# Fitting a helical minibinder to human RNF8

The starting design is a 93-residue minibinder that meets the human ubiquitin ligase RNF8 with its N-terminal loop, its first helix and the surface formed by helices 4 to 6. All structures and binding outcomes here are computational estimates, with no measurement behind them.

Target sequence: GSSGSSGVTGDRAGGRSWCLRRVGMSAGWLLLEDGCEVTVGRGFGVTYQLVSKICPLMISRNHCVLKQNPEGQWTIMDNKSLNGVWLNRARLEPLRVYSIHQGDYIQLGVPLENKENAEYEYEVTEEDWETIYPCLSPKSGPSSG

Starting binder: SFGAAQKERQKKRLKRVRKENPEFFKTMSRKLGMSEEEIVAMMKSIIEGDEEKREELKKFLRKILDDPELREQIRANKQIGKLFAVLLIQVNQ

In silico complex, binder last:
């Protein structure tokens, strides 16, 4: 759905974008730019490269793909990842396309032993740059571990 | 962090935004006391994920975003807004 709302672009000009907000961290957001295919994985050719110091192989080289369908709706597809993609706690069938919406919860891979949550968990959200800006505060980043 | 293709894509975006919004870059240059080339270099360093300059790069963005005139232009212009969203996301990687 590329141009259906072209006459109102000025109202959304302030930097609003769909994002994957990393859960439990003030950093690690992924931007879902309109009209662009967004790939996520540990490989060098993806749009967002996830590099884990804890479990380097949890995330596949080309783990998942996000893009808009012809109607402009953002979607996610598990690109045959080794450790899976989960949408709202339900494992996605590889290579099947699923719509995602505000508030959806995406998990890439699985929790490590004795951990309740996976390292890479995201909330789907539409954000303004001002929402992201507070994370530049000097006090927001010390010693989080 | 950005993969290599994303870094190249965002550098092309920066070039396009500068070409299509010359007055914004002139205003930043005047308010920051930096040449436009220095501003572009700082933005490229953000896109590249320069960890050693990370705190300096955050302060650079903060100075821009705290300026009322620049902030208004960023909010009013989709191209500029998207550029800054990209920069904010990468600098916080």
């Amino acid at each position: 759905g590329s141009s259906g709302s072209s006459g109102v672009t000025g109202d959304r000009a302030g930097g609003r974008s769909w994002c994957l907000r990393r859960v439990g961290m003030s950093a690690g957001w992924l931007l879902l730019e309109d009209g662009c295919e967004v790939t996520v994985g540990r490989g060098f050719g993806v749009t967002y490269q996830l590099v884990s110091k804890i479990c380097p192989l949890m995330i596949s080289r080309n783990h998942c793909v996000l893009k808009q369908n012809p109607e402009g709706q953002w979607t996610i597809m598990d690109n045959k990842s080794l450790n899976g993609v989960w949408l709202n706690r339900a494992r996605l069938e590889p290579l099947r396309v699923y719509s995602i919406h505000q508030g959806d919860y995406i998990q890439l891979g699985v929790p490590l032993e004795n951990k309740e949550n996976a390292e890479y968990e995201y909330e789907v959200t539409e954000e303004d740059w001002e929402t992201i800006y507070p994370c530049l505060s000097p006090k927001s980043g010390p010693s989080s571990g | 962090s950005f993969g290599a293709a994303q870094k190249e894509r965002q550098k092309k975006r920066l070039k396009r935004v500068r070409k299509e919004n010359p007055e914004f870059f002139k205003t930043m240059s005047r308010k920051l006391g930096m040449s436009e080339e220095e501003i572009v270099a700082m933005m490229k360093s953000i896109i590249e994920g320069d960890e050693e300059k990370r705190e300096e790069l955050k302060k650079f963005l903060r100075k821009i975003l705290d300026d009322p005139e620049l902030r208004e232009q960023i909010r009013a212009n989709k191209q500029i807004g998207k550029l800054f969203a990209v920069l904010l996301i990468q600098v916080n990687q």

The binder's N-terminus makes backbone hydrogen bonds with target Phe44, Thr47 and Gln49, while helix 1 presents polar and basic side chains to target Glu33. Helices 4 to 6 cover a hydrophobic patch formed by target Trp29, Leu31, Trp129, Ile132, Tyr133 and Leu136. Each candidate carries substitutions in the binder and is compared with the current lead, initially this starting design.

## The N-terminal loop and the tip of helix 6

F2L/L61K is strongly disfavored by the calculation. Binder Leu2 rests on target Tyr48 as the phenylalanine does, but in helix 4, Lys61 trades a faint contact with target Leu136 for one with Ser143. The binder shifts, losing contacts with target Glu33, Trp129 and Leu136. A charge beside the hydrophobic patch may be responsible, though the substitutions are not tested separately.

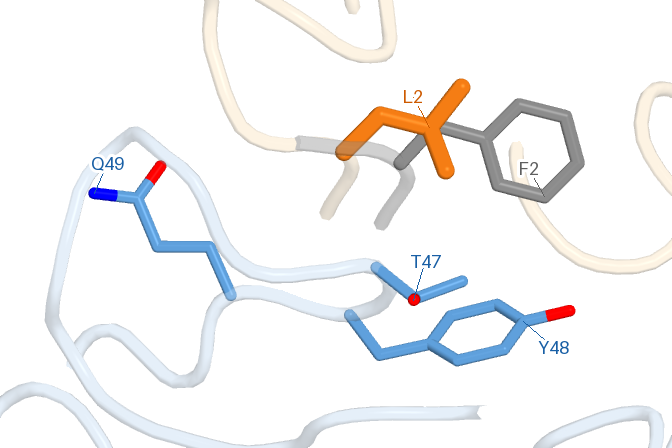
F2L beside target Thr47, Tyr48 and Gln49, with the old side chain gray, the new one orange and target residues blue. Throughout, dashed lines are the polar contacts of just the one model drawn; a bond that most other predictions lack is treated as absent in the text.

With I89M, predicted binding is reduced. This helix 6 position still lies against target Trp29, Leu31 and Ile132, but binder Lys82 loses its hydrogen bonds to target Arg16 and Ser17. Branched isoleucine may seat the helix more firmly than flexible methionine.

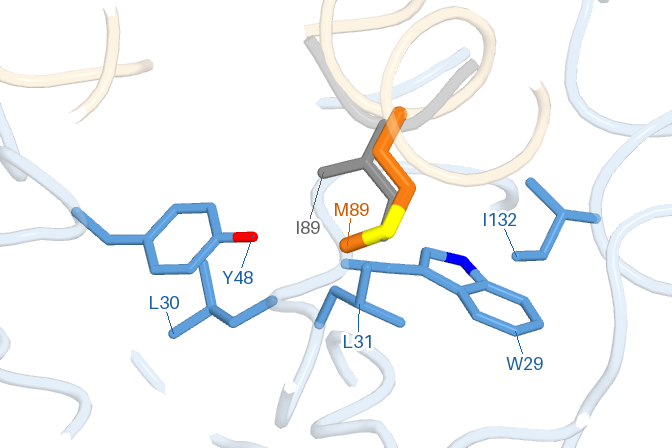
I89M among target Trp29, Leu31 and Ile132.

Predicted affinity falls sharply for F2W/N92Q. Both larger residues keep their target partners, Tyr48 for position 2 and Cys135 for position 92. Binder Ala85 gains contact with target Trp129, but binder Lys82 again loses its hydrogen bonds, suggesting that helix 6 sits differently.

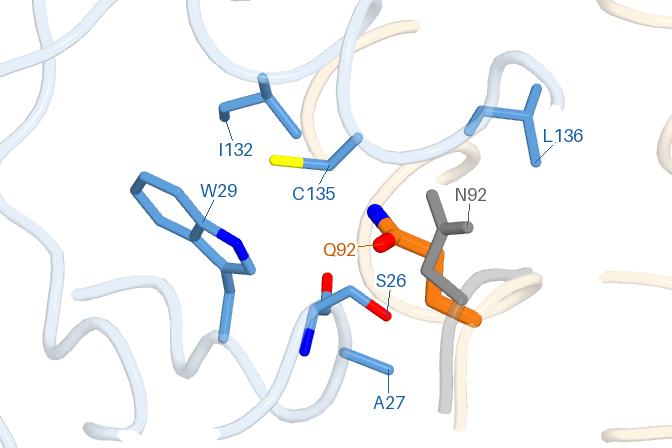
N92Q near target Trp29, Cys135 and Leu136.

V91I/N92L is strongly favored by the calculation and becomes the current lead. Binder position 91 only grazes target Leu136 either way, whereas Leu92 covers both target Cys135 and Leu136, where asparagine lies against Cys135 alone. Replacing a polar amide with hydrocarbon plausibly suits this nonpolar surface, although the gain belongs to the pair. Binder Ala85 also settles onto target Trp129, and binder Lys82 onto target Gly15.

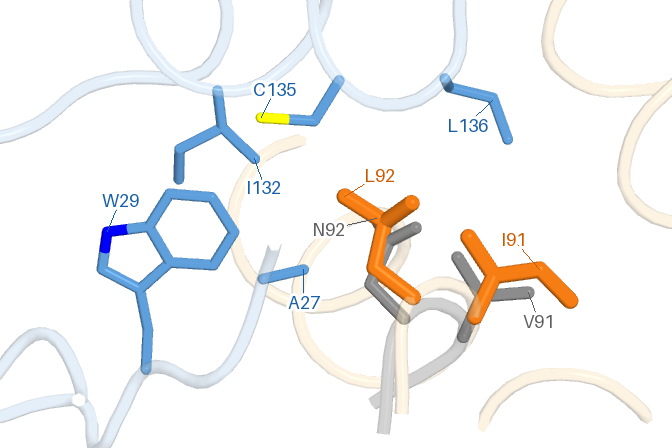
V91I/N92L with target Trp29, Ile132, Cys135 and Leu136.

## Polar contacts around the hydrophobic patch

Q10N/Q93L makes the modelled interaction much weaker. The binder's terminal Leu93 finds target Tyr48, but Asn10 in helix 1, a carbon shorter than glutamine, loses the hydrogen bond to target Glu33. The backbone bond from binder Gly3 to target Thr47 also goes, and the new packing apparently cannot compensate.

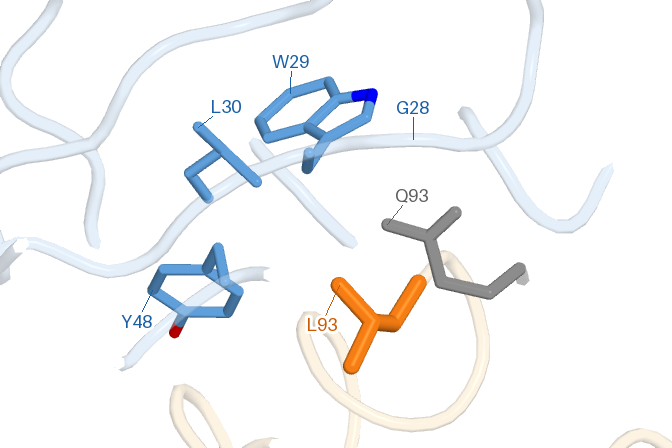
Q93L near target Gly28, Trp29 and Tyr48.

R9K/D66N is predicted to be very damaging. In helix 1, Lys9 exchanges arginine's packing against target Cys36 for a salt bridge with Glu33, and binder Gln6 loses its hydrogen bond to target Tyr48. In helix 4, Asn66 still bonds to target Tyr133, though a neutral amide may be a poorer acceptor than aspartate.

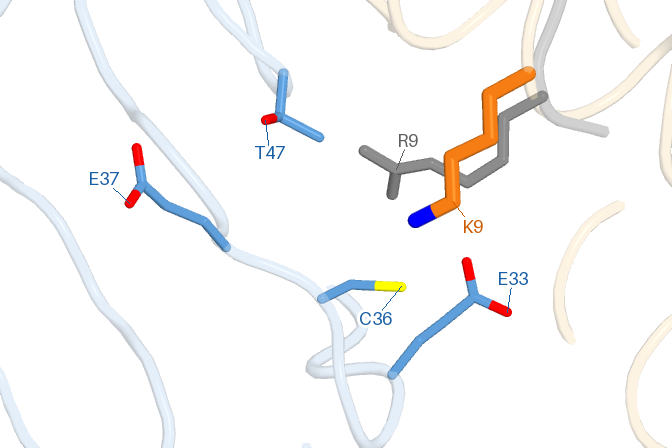
R9K beside target Glu33, Cys36 and Thr47.

For Q10Y/G81M, predicted binding is greatly reduced. Binder Tyr10 keeps a hydrogen bond to target Glu33, and Met81 in helix 6 reaches target Gly15, where glycine only skims Trp129. However, binder Gln6, Arg9 and Lys82 lose contacts with target Tyr48, Cys36 and Gly15, respectively. The added bulk may displace these neighbors.

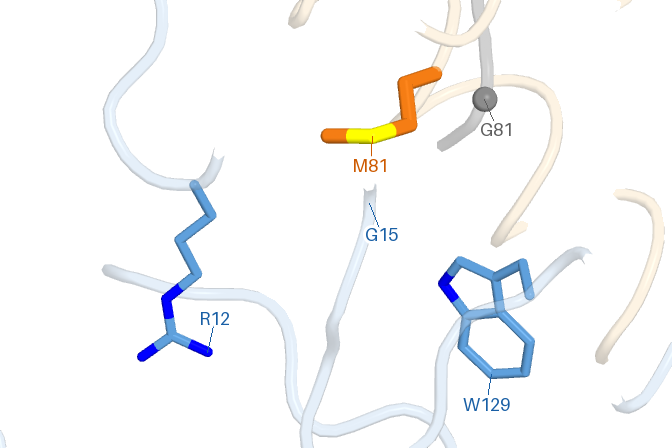
G81M with target Arg12, Gly15 and Trp129.

The calculation heavily disfavors D66F/R71L. Binder Phe66 cannot reproduce aspartate's hydrogen bond to target Tyr133 and finds no stable partner. In helix 5, Leu71 gives up arginine's contact with target Trp129 and merely brushes Cys135 and Leu136. Hydrophobic replacements seem a poor trade where polar residues already engage these aromatic side chains.

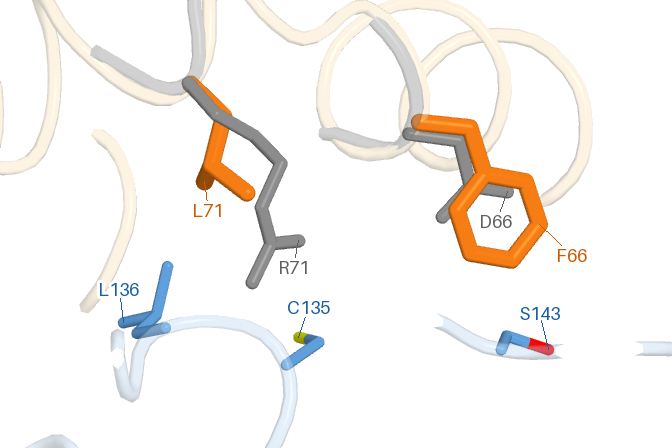
D66F/R71L near target Cys135, Leu136 and Ser143, with the old binder superimposed on the new pose.

Q93H alone causes a steep fall in predicted affinity. The binder's terminal glutamine lightly touches target Gly28 and Trp29, and histidine is equally loose beside Ala27. These contacts do not explain so large an effect.

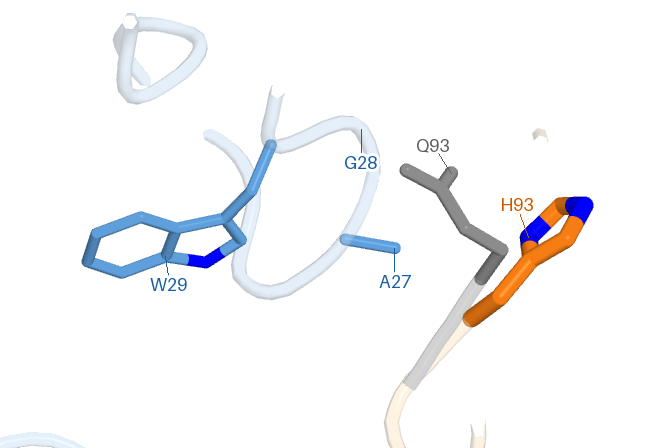
Q93H beside target Ala27, Gly28 and Trp29.

With Q10R/R62V, the modelled interaction gets far weaker. Binder Arg10 gains a salt bridge to target Glu33 and a hydrogen bond to Tyr48, yet the N-terminal backbone bonds to target Thr47 and Gln49 disappear. In helix 4, Val62 touches target Tyr133 but forfeits arginine's hydrogen bond to the Leu136 backbone and its packing along Leu136 and Pro138. The lost anchors probably outweigh the additions.

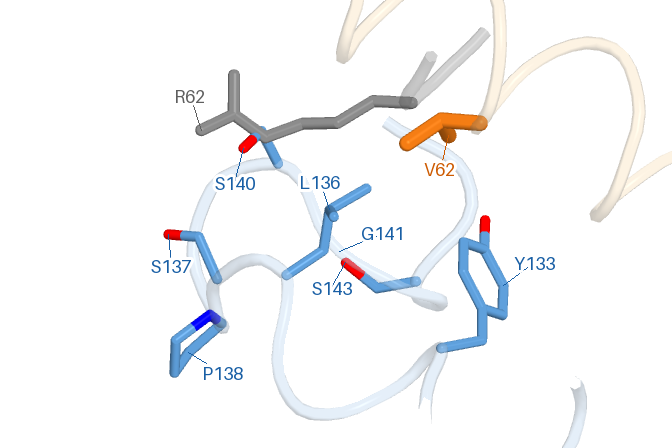
R62V near target Tyr133, Leu136 and Pro138.

R75V is also predicted to be highly damaging. Arg75 in binder helix 5 forms a salt bridge with target Glu130 and a backbone hydrogen bond with Gly14. Valine makes neither and leans on target Trp129 instead, which suggests that charge pairing matters more here than extra nonpolar contact.

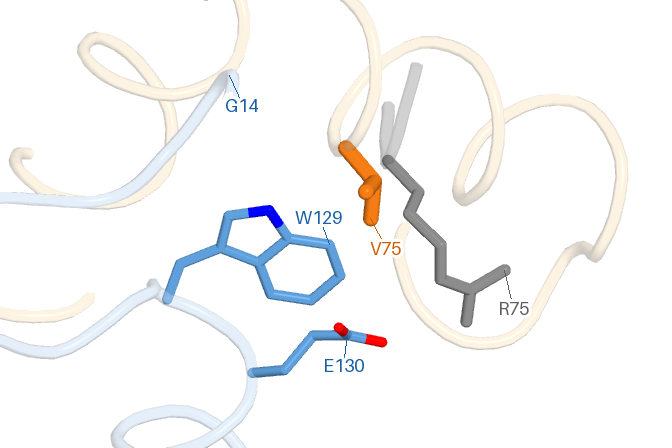
R75V with target Gly14, Trp129 and Glu130.

## The face of helix 6 and its flanking contacts

Predicted binding drops substantially with I89Y. The ring retains isoleucine's target partners and adds Cys19, but binder Lys82 and Ala85 lose their packing against target Gly15 and Trp129. A bulky aromatic may prop the neighboring helical turns away from the surface.

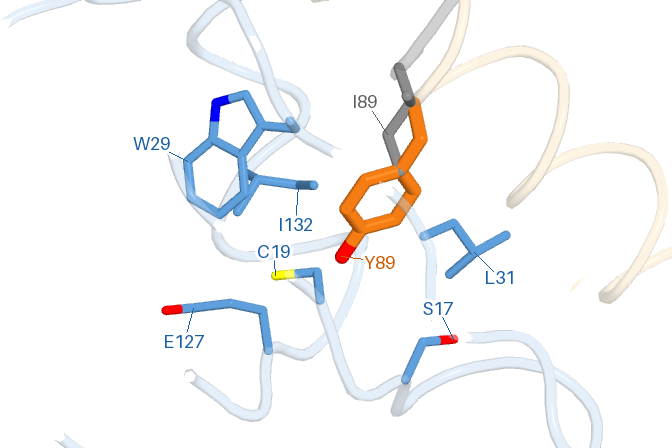
I89Y among target Cys19, Trp29, Leu31 and Ile132.

R9K/I91V is disfavored by the calculation. Binder Lys9 scarcely reaches target Cys36, and binder Gln6 loses its bond to target Tyr48, as in the earlier lysine candidate. Restoring valine at binder position 91 leaves the marginal contact with target Leu136 unchanged. The contacts therefore point toward the loss of arginine, without isolating it.

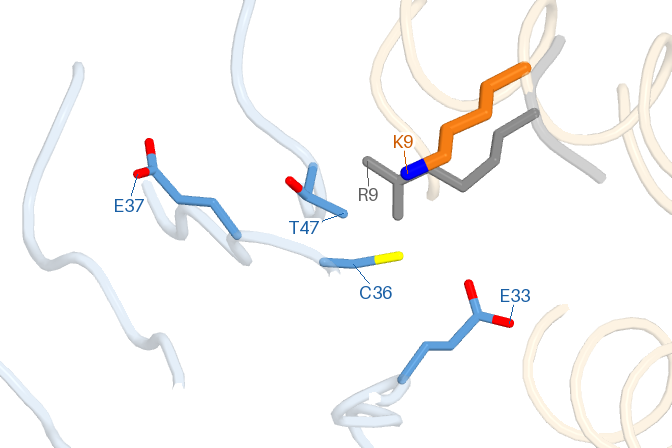
R9K near target Glu33, Cys36 and Glu37.

F84W lowers predicted affinity markedly. Phe84 in binder helix 6 hardly meets target Trp129, whereas tryptophan lies against it, and binder Leu92 gains a backbone bond to target Gly28. The contacts show only gains and leave the result unexplained.

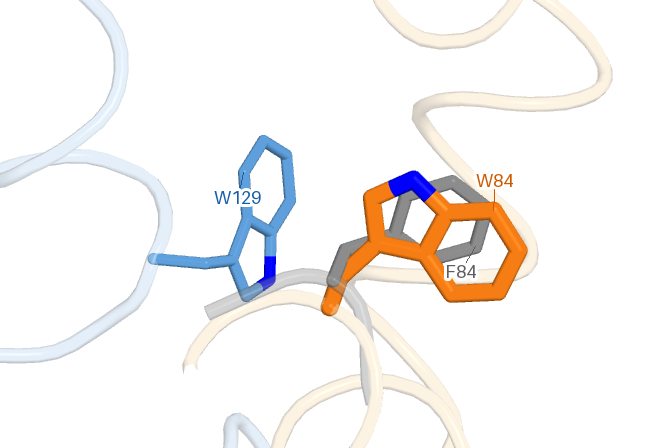
F84W beside target Trp129.

The modelled interaction is much weaker with K78Q/F84Y. Binder Gln78, early in helix 6, loosens lysine's contact with target Gly14. Binder Tyr84 moves against target Trp129, while binder Arg71 loses that ring and Asp66 loses its bond to target Tyr133. As with tryptophan, closer contact from position 84 accompanies a poorer prediction.

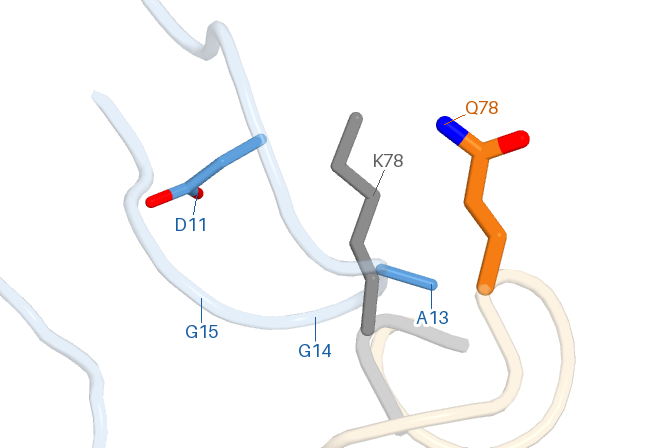
K78Q near target Ala13, Gly14 and Gly15.

F2M is strongly disfavored in the calculation. Binder Met2 still meets target Tyr48, and the only lost contact is a distant one, between binder Lys82 and target Gly15. Phenylalanine's particular size and flat shape may fit best. That would agree with the leucine and tryptophan candidates, although both carry a second substitution.

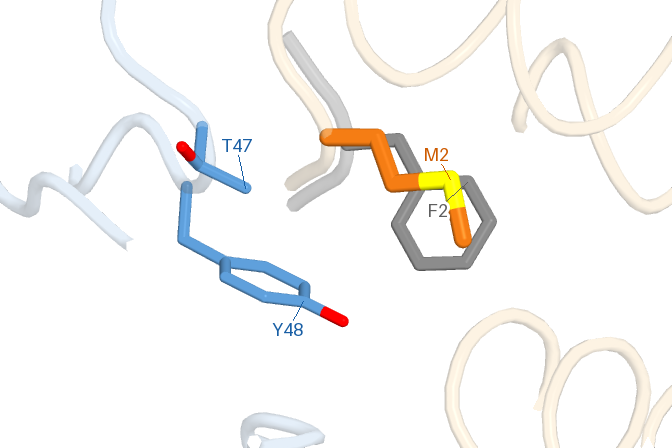
F2M beside target Thr47 and Tyr48.

D66W/I89Y greatly reduces predicted binding. Binder Trp66 abandons the hydrogen bond to target Tyr133 and rests on Ser137 and Pro138. Binder Tyr89 bonds to the backbone of target Trp29 and reaches Tyr48, but leaves Ile132. Binder Leu88 also loses target Ile132, and Ala85 loses target Trp129, again suggesting that tyrosine unseats helix 6.

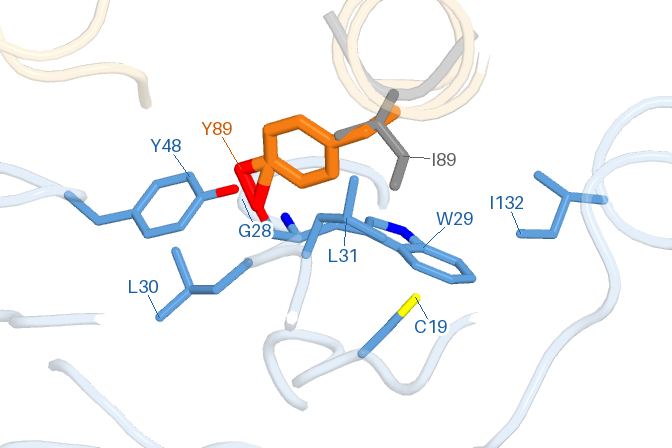
I89Y with target Trp29, Leu31, Tyr48 and Ile132.

Predicted affinity rises with A85M, and this candidate becomes the current lead. Alanine in the middle of binder helix 6 reaches only target Trp129. Methionine keeps that contact and extends to target Ser17, Leu31, Glu127, Asp128 and Ile132. Its long, flexible side chain appears to fill a hollow that alanine leaves empty.

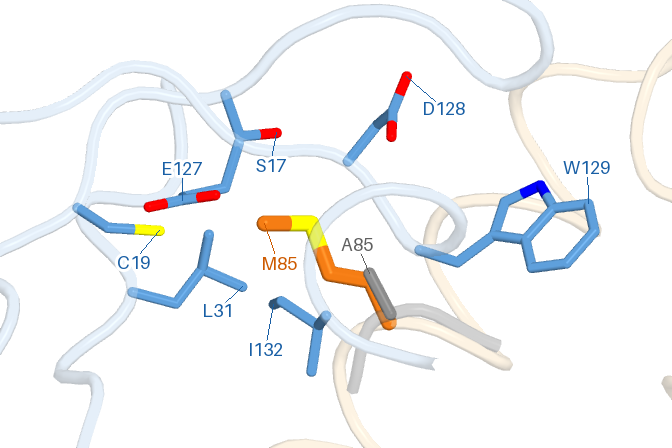
A85M among target Ser17, Leu31, Glu127, Asp128, Trp129 and Ile132.

On that background, L88V/I89L is predicted to be severely damaging. Binder Leu88 spans target Trp129, Ile132, Tyr133 and Leu136, but the shorter valine retains only Ile132. Binder Leu89 adds target Leu31 to its existing partners. The lost reach at position 88 is the likelier cause, though neither substitution is tested alone.

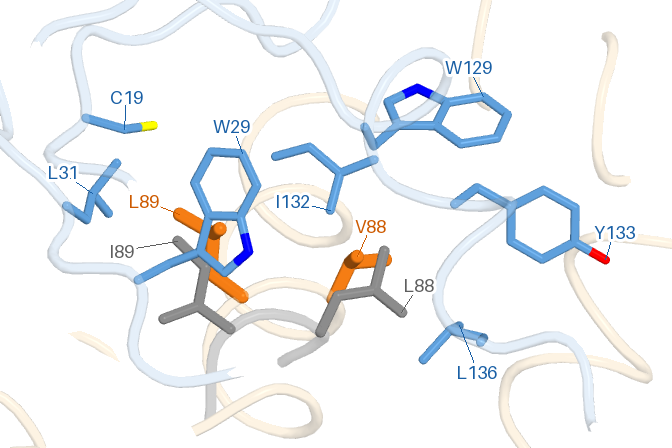
L88V/I89L with target Trp29, Leu31, Trp129, Ile132, Tyr133 and Leu136.

## The interface as a whole

The best design carries A85M/V91I/N92L, and its predicted binding is much improved over the start, with a confidently modelled interface.

Final binder: SFGAAQKERQKKRLKRVRKENPEFFKTMSRKLGMSEEEIVAMMKSIIEGDEEKREELKKFLRKILDDPELREQIRANKQIGKLFMVLLIQILQ

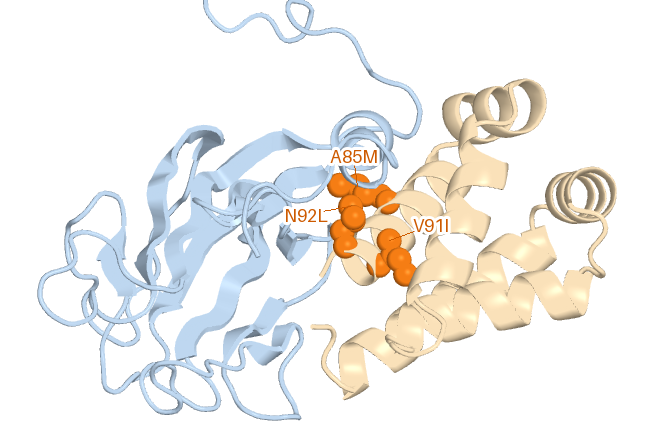
The final complex, with the target pale blue, the binder pale orange and the A85M/V91I/N92L side chains as orange spheres.

The predictions favor an aliphatic face on binder helix 6, with each side chain sized to its site. Met85 reaches between target Leu31 and Trp129, Leu88 lies along the target's helical surface, Ile89 meets target Trp29 and Ile132, and Leu92 covers target Cys135 and Leu136. Binder Ile91 is favored together with Leu92, but its own contribution is unresolved.

Around that face, the calculation prefers to keep binder Phe2 on target Tyr48, Arg9 on target Cys36 and Gln10 bonded to target Glu33, with the N-terminal backbone bonds intact. It likewise favors binder Arg62 at the backbone of target Leu136, Asp66 at target Tyr133, Arg71 on target Trp129 and Arg75 paired with target Glu130, although most of these preferences rest on paired substitutions.

The changes to avoid in the binder are larger aromatics at 84 or 89, a shorter side chain at 88, hydrophobic replacements for its bonded polar residues and, for unclear reasons, histidine at 93. Added contact is predicted to help when it fills nonpolar space while leaving the surrounding anchors largely in place.